Student: What surface does this antibody Fv cover on its target, the HTH-type transcriptional regulator PuuR from Streptococcus?

The target sequence is: MEANQLQKYIAERIRECRKEQNLSQEQLSNQAGLGVKAIQNIENMKYDFKIHTLERVLTALGMTVEDFFNFPLSNNSVPITTLIDNISDLSHTKKLKIISLFNEIVKNID

The starting design is: VH: QITLKESGPTLVKPTQTLTLTCTVSGFSVDYFGVHWIRQPPGKALEWLGVIFFFDIKLYNAAFMSRLTITKDNSKNQVVLTMNNMDPVDTATYYCARQGLTGKAFAYWGQGTLVTVSS VL: DIQMTQSPSSLSASVGDRVTITCKASQDISTYLAWYQQKPGKAPKLLIYDASKLQTGVPDRFSGSGYGTDFTFTISSLQPEDIATYFCQQSRDYPWTFGQGTKLEIK

In silico complex, binder last:
């Protein structure tokens, strides 16, 4: 159940979204207003990065938090009972991953 | 290059179970949701459901009692199972993925026509 | 479920004409609306997302506008290759729903 699992998910999503837009790591760093190796370090999980840094990267990718996490965040879009049912069917390890990810998503909505 | 391709039987008898497989390339089902959508001949598209990361699923309530969506991350495949098929379920079945923004389907498979008849 | 109603159901126009199709949602969907083109035997093709944003690679003769419940799709100058059926789709609430389509023919 660790922040490392969320950090790994974020790093891999950045990589996949960047590649789909045909951007190099350096190009995305530039567009995000970060140091030239910033995206390389984020994707390789060299150190913890601040949530503000993630916001810059998402802005450079042209993505909202909802777009990036690819998860139904809106109360109008997904009944909470459906989400609870899906979580209840998961293994203990998967439940911990989802709970951790959900908590980080809630922190990033504002 | 992002691609999706549906495969499975094209003819199913009433009451049988339909199983369709969506094979994707150019992205991982670990990090992107895959939707199933169908189109009866000459009619509007109908959204069936979606599977996201961590096997989080949403189904259209109209199909929920007989619909299951699963995935095999090792094969980069998503599987649709629909029980108790009926002639009204005759349609072209698509798998699709959202674009990076806008909650719209930027990537579609070619579709597979499934005919339900005796 | 949010119902999407398109108008007209079919239309016929000449090359070079301005074509307008409307889509109405049964409740407020803000800008969560997309437009698709579908040719016979083919999968739909995304043209417009977020009501007014042009998908990459789509010619700029295609445009969209609207907010809330009333949306408009426009082809500024109809081309022969634009023969297709056009659909709107809302993504405000699940289940995501589609309009019944507008069949466009060229005279």
């Amino acid at each position: 159940m660790e922040a490392n699992q969320l950090q790994k998910y974020i790093a891999e999503r950045i990589r996949e979204c960047r590649k789909e837009q045909n951007l190099s790591q350096e190009q995305l760093s530039n567009q995000a207003g970060l140091g030239v190796k910033a995206i390389q370090n984020i994707e390789n999980m060299k150190y913890d990065f601040k949530i503000h840094t993630l916001e810059r990267v998402l802005t450079a990718l042209g993505m909202t938090v909802e777009d990036f996490f690819n998860f139904p965040l809106s109360n109008n879009s997904v009944p909470i009972t459906t989400l609870i049912d899906n979580i209840s069917d998961l293994s203990h390890t998967k439940k911990l991953k989802i709970i951790s990810l959900f908590n980080e998503i809630v922190k990033n909505i504002d | 290059q992002i691609t999706l391709k549906e495969s499975g039987p094209t003819l199913v008898k009433p009451t049988q179970t339909l199983t369709l497989t969506c094979t994707v390339s150019g992205f991982s089902v670990d990090y992107f949701g895959v939707h199933w959508i169908r189109q009866p001949p000459g009619k509007a598209l109908e959204w069936l459901g979606v599977i996201f990361f961590f096997d989080i699923k949403l189904y259209n309530a109209a199909f929920m009692s007989r619909l299951t969506i699963t995935k095999d991350n090792s094969k980069n495949q998503v599987v649709l199972t629909m029980n108790n098929m009926d002639p009204v379920d005759t349609a072209t079945y698509y798998c699709a993925r959202q674009g990076l923004t806008g909650k719209a389907f930027a990537y579609w498979g070619q579709g597979t026509l499934v005919t339900v008849s005796s | 479920d949010i119902q999407m109603t398109q108008s007209p159901s079919s239309l016929s126009a000449s090359v070079g004409d301005r074509v307008t199709i409307t889509c109405k949602a049964s409740q407020d969907i803000s800008t969560y609306l997309a437009w698709y083109q579908q040719k016979p035997g083919k999968a739909p093709k995304l043209l417009i997302y977020d009501a007014s944003k042009l998908q990459t690679g789509v010619p700029d003769r295609f445009s969209g506008s609207g907010y809330g419940t009333d949306f408009t799709f426009t082809i500024s100058s109809l081309q022969p290759e634009d023969i297709a059926t056009y659909f709107c789709q809302q993504s405000r609430d699940y289940p995501w729903t589609f309009g019944q389509g507008t069949k466009l023919e060229i005279k």

Tutor: It covers a helical face running from Y9 to Q21, a patch around M63, E66 and D67, and a loop from N70 to V78, with VH making most of the contacts. Every structure and outcome here comes from a computer prediction rather than an experiment. Binder residues carry VH or VL, and unprefixed residues are the target's. Numbering is sequential along each chain, not an antibody scheme. Each trial is compared with the working design, the best one so far.

Student: What does VH Y31->R in CDR-H1 do?

Tutor: Predicted affinity stays about the same, so the starting design stands. The tyrosine lies against Y9, E12 and R13, with a backbone hydrogen bond to R13. Arginine keeps these, and its additions include salt bridges to E12 and E16. The cost of pulling water away from those charges may cancel their attraction.

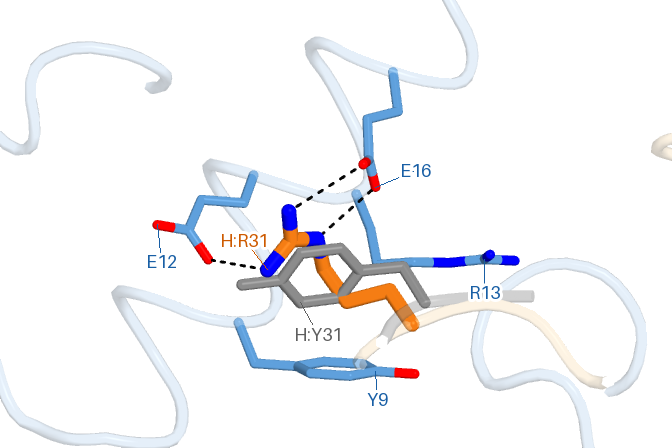
VH Y31->R beside Y9, E12, R13 and E16, with the old side chain gray, the new one orange and target residues blue. In every panel, a dashed line is a polar contact in that particular model; a bond that most other predictions lack is treated as absent in the text.

Student: And VH T101->R in CDR-H3?

Tutor: Predicted affinity increases, and this becomes the working design. Threonine rests against M63 and D67. Arginine instead lies along G62 and hydrogen-bonds to Q21 and the backbone of L61 and G62. A helix gives way to a loop there, and the long side chain probably reaches free carbonyl oxygens that threonine cannot.

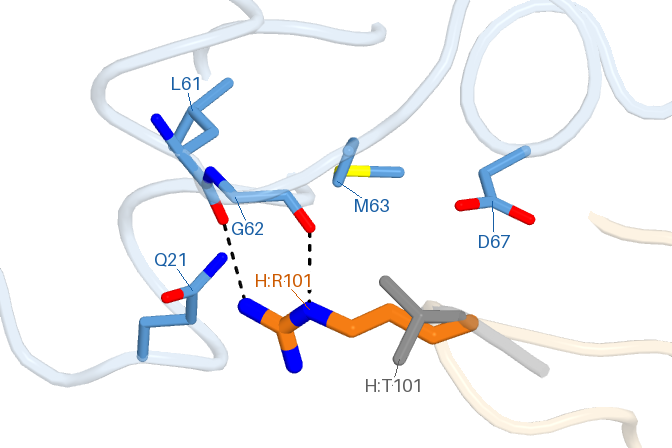
VH T101->R with target residues Q21, L61, G62, M63 and D67.

Student: What about VL R92->L in CDR-L3?

Tutor: It is predicted to be harmless, but brings no gain and is dropped. Arginine only grazes N75 and N76, and leucine just brushes those and S74. Neither side chain seems engaged enough to matter.

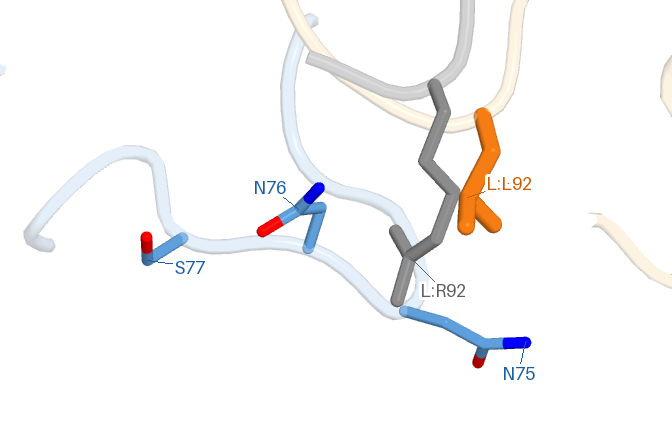
VL R92->L near target residues N75, N76 and S77.

Student: How does VH D55->E in CDR-H2 fare?

Tutor: It is predicted to weaken binding greatly, so aspartate stays. Aspartate forms a salt bridge with K94, while the glutamate variant cannot be placed reliably. The charge is unchanged, which suggests the extra length is the problem, but there are no trustworthy new contacts to show why.

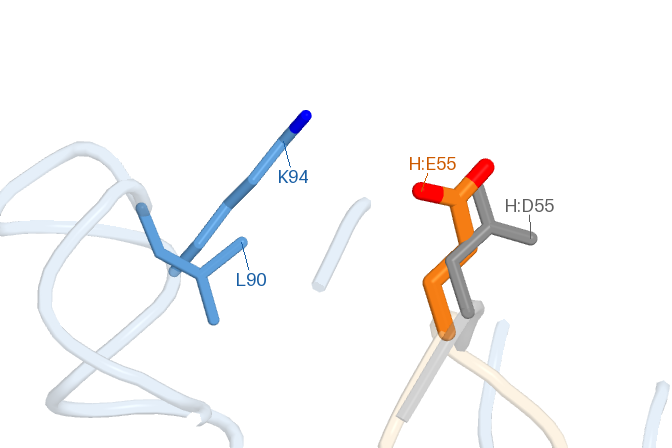
VH D55->E with target residues L90 and K94.

Student: What happens with VH F32->W in CDR-H1?

Tutor: This swap is predicted to stabilize the complex and is carried forward. Phenylalanine sits against R13 and E16. Tryptophan touches R13, C17 and N70 and hydrogen-bonds to E16. Nearby, VH F52 gains contact with F71, while VH Y31 loses its packing against R13 and VH Q98 its hydrogen bond to N70. The broader ring and its NH donor apparently outweigh those losses.

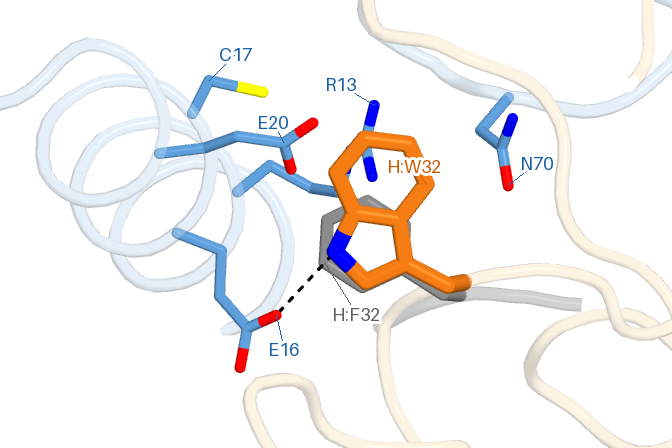
VH F32->W among target residues R13, E16, C17, E20 and N70.

Student: And VL P95->I in CDR-L3?

Tutor: Predicted affinity hardly moves, and proline remains. Neither residue makes lasting contact with the target. Elsewhere, VL Y32 gains a hydrogen bond to E66 and VL's partner chain loses a contact, between VH L58 and V78, changes that may offset each other.

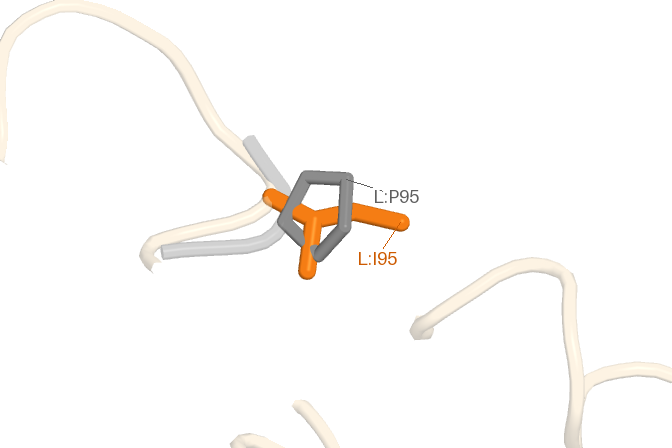
VL P95->I, with the old binder laid onto the new pose and no target residue close enough to draw.

Student: What does VL D93->N do in the same loop?

Tutor: It is predicted to be neutral and is not kept. Aspartate skims N76 and S77, and asparagine skims only N76. The negative charge seems to count for little at this edge of the interface.

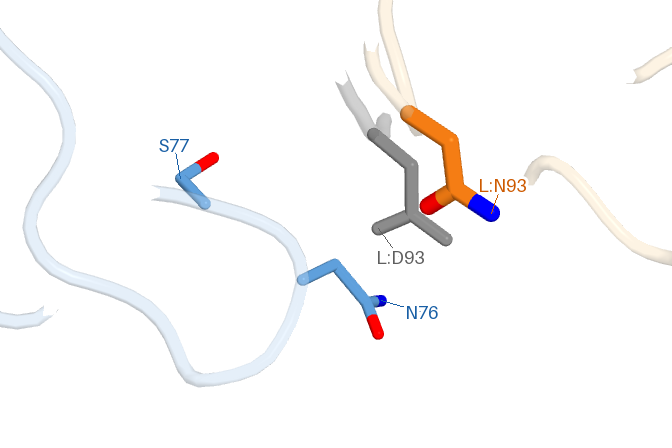
VL D93->N near target residues N76 and S77.

Student: How about VH S28->D in CDR-H1?

Tutor: Predicted affinity decreases, so serine stays. Both residues make a backbone hydrogen bond to E16, but aspartate brings a negative charge close to that glutamate, and repulsion is a plausible cause. There are also distant shifts: VL Y32 gains a hydrogen bond to E66, and VH I56 loses contact with L83.

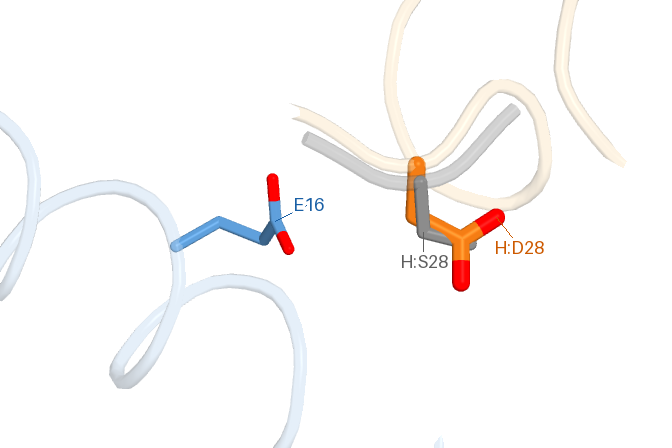
VH S28->D beside target residue E16.

Student: What comes of VH L100->W in CDR-H3?

Tutor: It is predicted to be very harmful, and leucine is retained. Leucine nestles among C17, E20, Q21 and M63. Tryptophan keeps the other contacts but loses C17, and neighbouring VH R101 loses its hydrogen bond to the L61 backbone. The ring is probably too bulky to sit where leucine does.

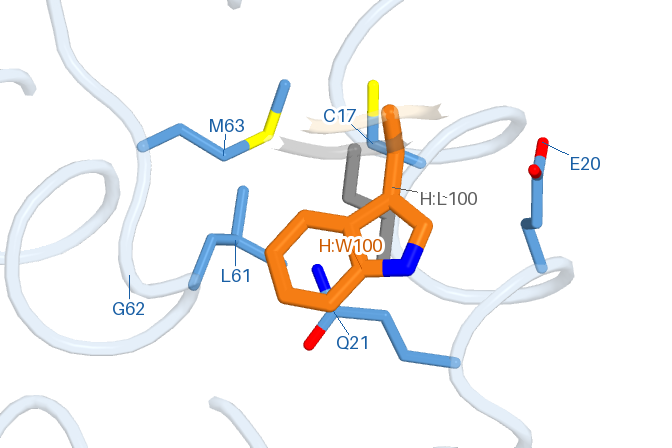
VH L100->W among target residues C17, E20, Q21, L61, G62 and M63.

Student: And VH D30->P in CDR-H1?

Tutor: Predicted binding is essentially unchanged, and the working design stays as it is. Either residue has only a glancing contact with Y9. VH S28 picks up a hydrogen bond to E16 without evident benefit. The loop seems to tolerate proline's rigidity here.

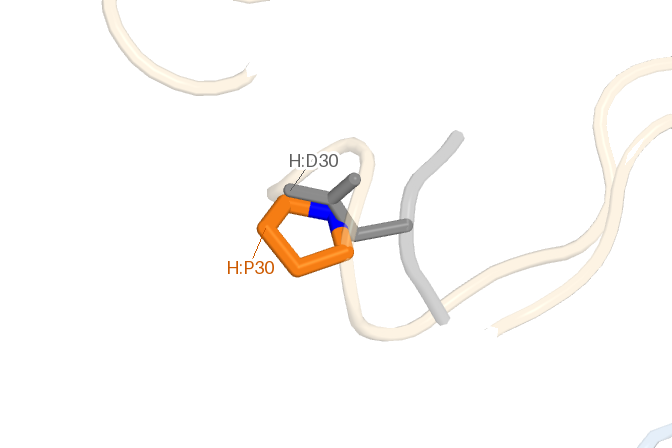
VH D30->P, with no target residue near enough to be drawn.

Student: What about VH V29->L + VH F53->Y, in CDR-H1 and CDR-H2?

Tutor: Together they are predicted to destabilize the complex, and both are discarded. VH position 29 has no persistent target contact with either side chain. VH F53 leans on Y9 and F71, whereas tyrosine instead hydrogen-bonds to the F69 backbone. VH F54 gains contacts with K97 and I98, and VH D55 a salt bridge with K94, but VH W32 loses C17 and N70, and VH F52 loses F71. The lost aromatic packing may be the cost, though this trial cannot assign it to either swap.

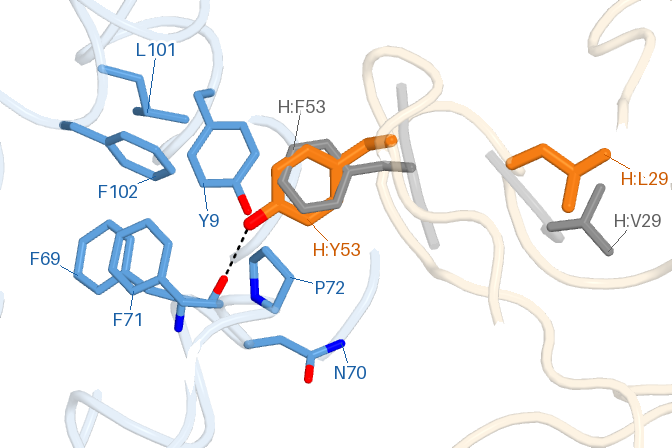
VH V29->L + VH F53->Y with target residues Y9, F69, N70, F71, P72, L101 and F102.

Student: How does VH F54->P + VH K103->R fare, in CDR-H2 and CDR-H3?

Tutor: The pair is predicted to strengthen binding, and both join the working design. Going into this trial, VH F54 touches M1 and I87; proline touches N86 instead. At VH position 103, arginine keeps lysine's salt bridge to E66, though not its packing against that residue. Proline might steady its loop, or arginine might pair better with the carboxylate, but neither swap is tested alone.

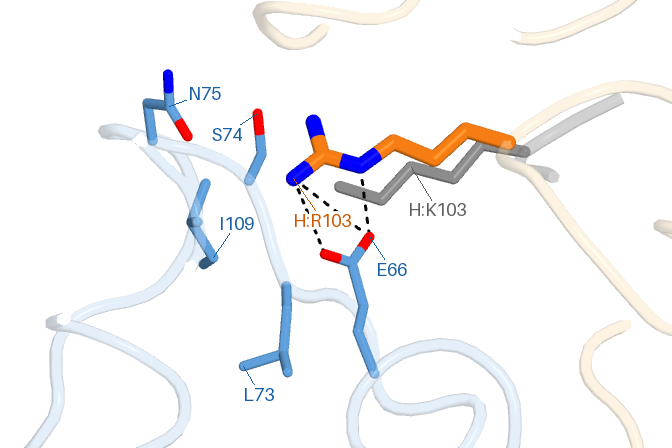
VH K103->R with target residues E66, L73, S74, N75 and I109.

Student: What if VH W32->F restores the original residue?

Tutor: Predicted affinity decreases sharply, so tryptophan stays. Phenylalanine again rests on R13 and E16, without the C17 and N70 contacts or the hydrogen bond to E16. A new contact between VL Y94 and P72 does not make up the difference. This supports the idea that the site suits tryptophan's size and hydrogen-bond donor.

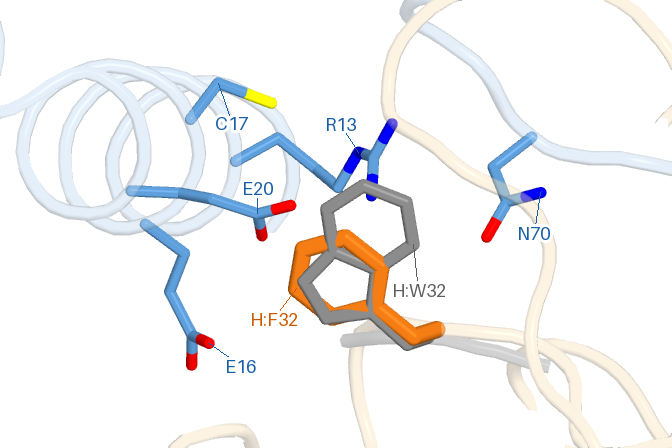
VH W32->F among target residues R13, E16, C17, E20 and N70.

Student: What does VH R97->T in CDR-H3 do?

Tutor: It is predicted to destabilize the complex severely and is rejected. Arginine forms a salt bridge with E20, which a short, neutral threonine cannot supply. That loss is a likely cause, although the variant's modelled position is too uncertain to read contacts from.

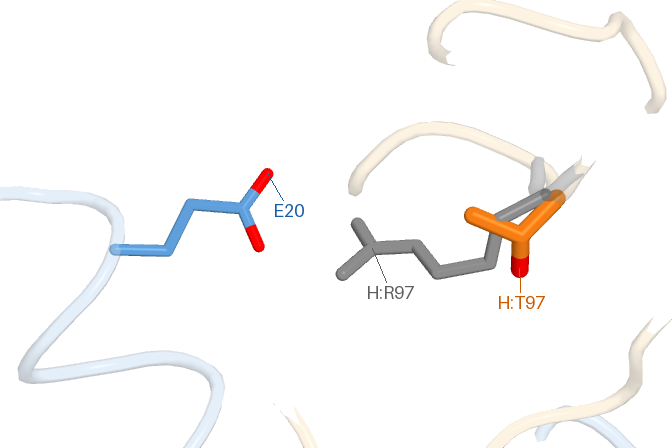
VH R97->T beside target residue E20, with the variant laid onto the earlier design's pose.

Student: And VH R97->K?

Tutor: Here too predicted affinity decreases steeply, and arginine remains. Lysine could in principle pair with E20, yet no dependable binding arrangement emerges. Positive charge alone therefore seems insufficient. Arginine's reach and its flat guanidinium group, which can donate several hydrogen bonds, may be what both replacements lack.

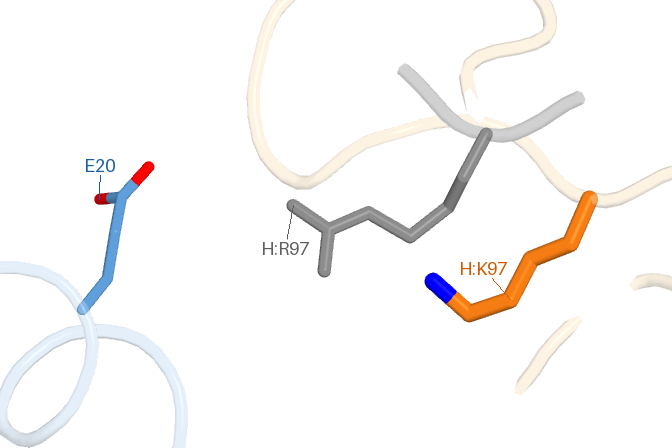
VH R97->K beside target residue E20.

Student: How about VH Y107->F in CDR-H3?

Tutor: The swap is predicted to be harmless, with no gain, so tyrosine is kept. Tyrosine presses against E20 and hydrogen-bonds to it, while phenylalanine scarcely reaches it. VL Y94 gains contact with P72 as VH L58 loses V78. This bond to E20 appears dispensable, so residues sharing a target partner need not matter equally.

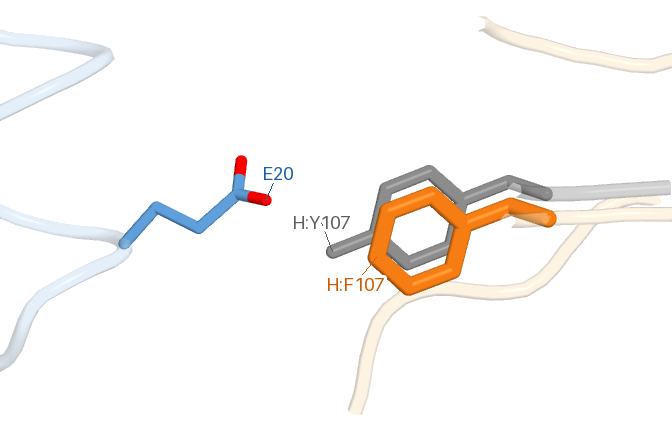
VH Y107->F beside target residue E20.

Student: What happens with VH Y31->F + VH G33->E in CDR-H1?

Tutor: They are predicted to weaken binding greatly, and neither is adopted. Phenylalanine keeps the tyrosine's contacts with Y9, E12 and R13 and adds K8. Glutamate hydrogen-bonds to N70 in place of glycine's backbone bond, and VH W32 gains packing against E16. These contacts do not explain the drop. Fitting a charged side chain where glycine has none could be costly, but the swaps are not tested separately.

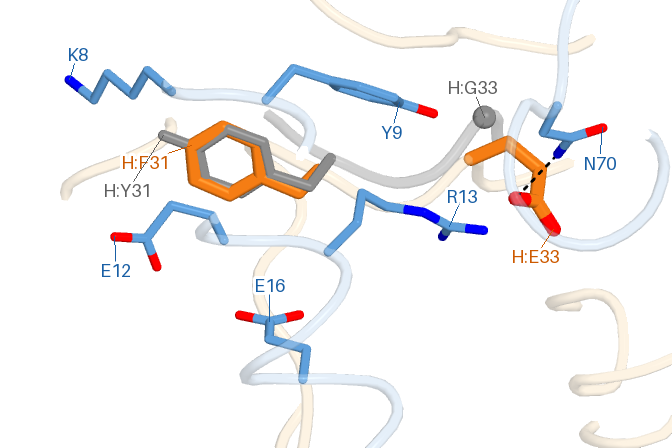
VH Y31->F + VH G33->E with target residues K8, Y9, E12, R13, E16 and N70.

Student: Which design comes out best overall?

Tutor: The one carrying VH F32->W + VH F54->P + VH T101->R + VH K103->R, with VL unchanged. Its predicted binding is far stronger than the starting design's, and its interface is modelled with confidence.

Its sequence is: VH: QITLKESGPTLVKPTQTLTLTCTVSGFSVDYWGVHWIRQPPGKALEWLGVIFFPDIKLYNAAFMSRLTITKDNSKNQVVLTMNNMDPVDTATYYCARQGLRGRAFAYWGQGTLVTVSS VL: DIQMTQSPSSLSASVGDRVTITCKASQDISTYLAWYQQKPGKAPKLLIYDASKLQTGVPDRFSGSGYGTDFTFTISSLQPEDIATYFCQQSRDYPWTFGQGTKLEIK

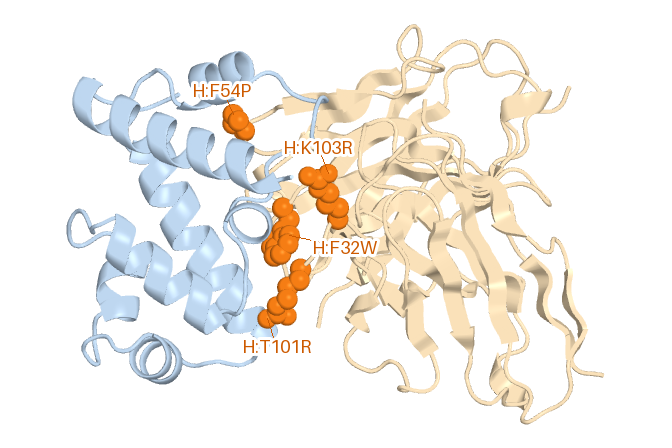
The whole final complex, with the target pale blue, the binder pale orange and the side chains that differ from the start as orange spheres.

Student: So what does this target want from a binder?

Tutor: The predictions favor closely fitted VH side chains along the helical face: tryptophan at VH 32 against R13, E16, C17 and N70, arginine at VH 97 for E20, and leucine at VH 100 between C17 and M63. Beside it, they favor arginine at VH 101 to reach the L61 and G62 backbone. Proline at VH 54 and arginine at VH 103, facing E66, are supported only as a pair. VH F52, VH I56 and VH L58 provide nonpolar cover around P72, though no trial tests them.

The predictions argue against tryptophan's bulk at VH 100, an acid at VH 28, lengthening VH D55, and even lysine in place of VH R97. More tentatively, since the evidence comes from paired swaps, they favor keeping VH G33 and VH F53. Swaps at the lightly engaged CDR-L3 edge bring no predicted gain, and neither do extra salt bridges from VH 31. On this surface, a side chain's shape and reach appear to matter as much as its charge.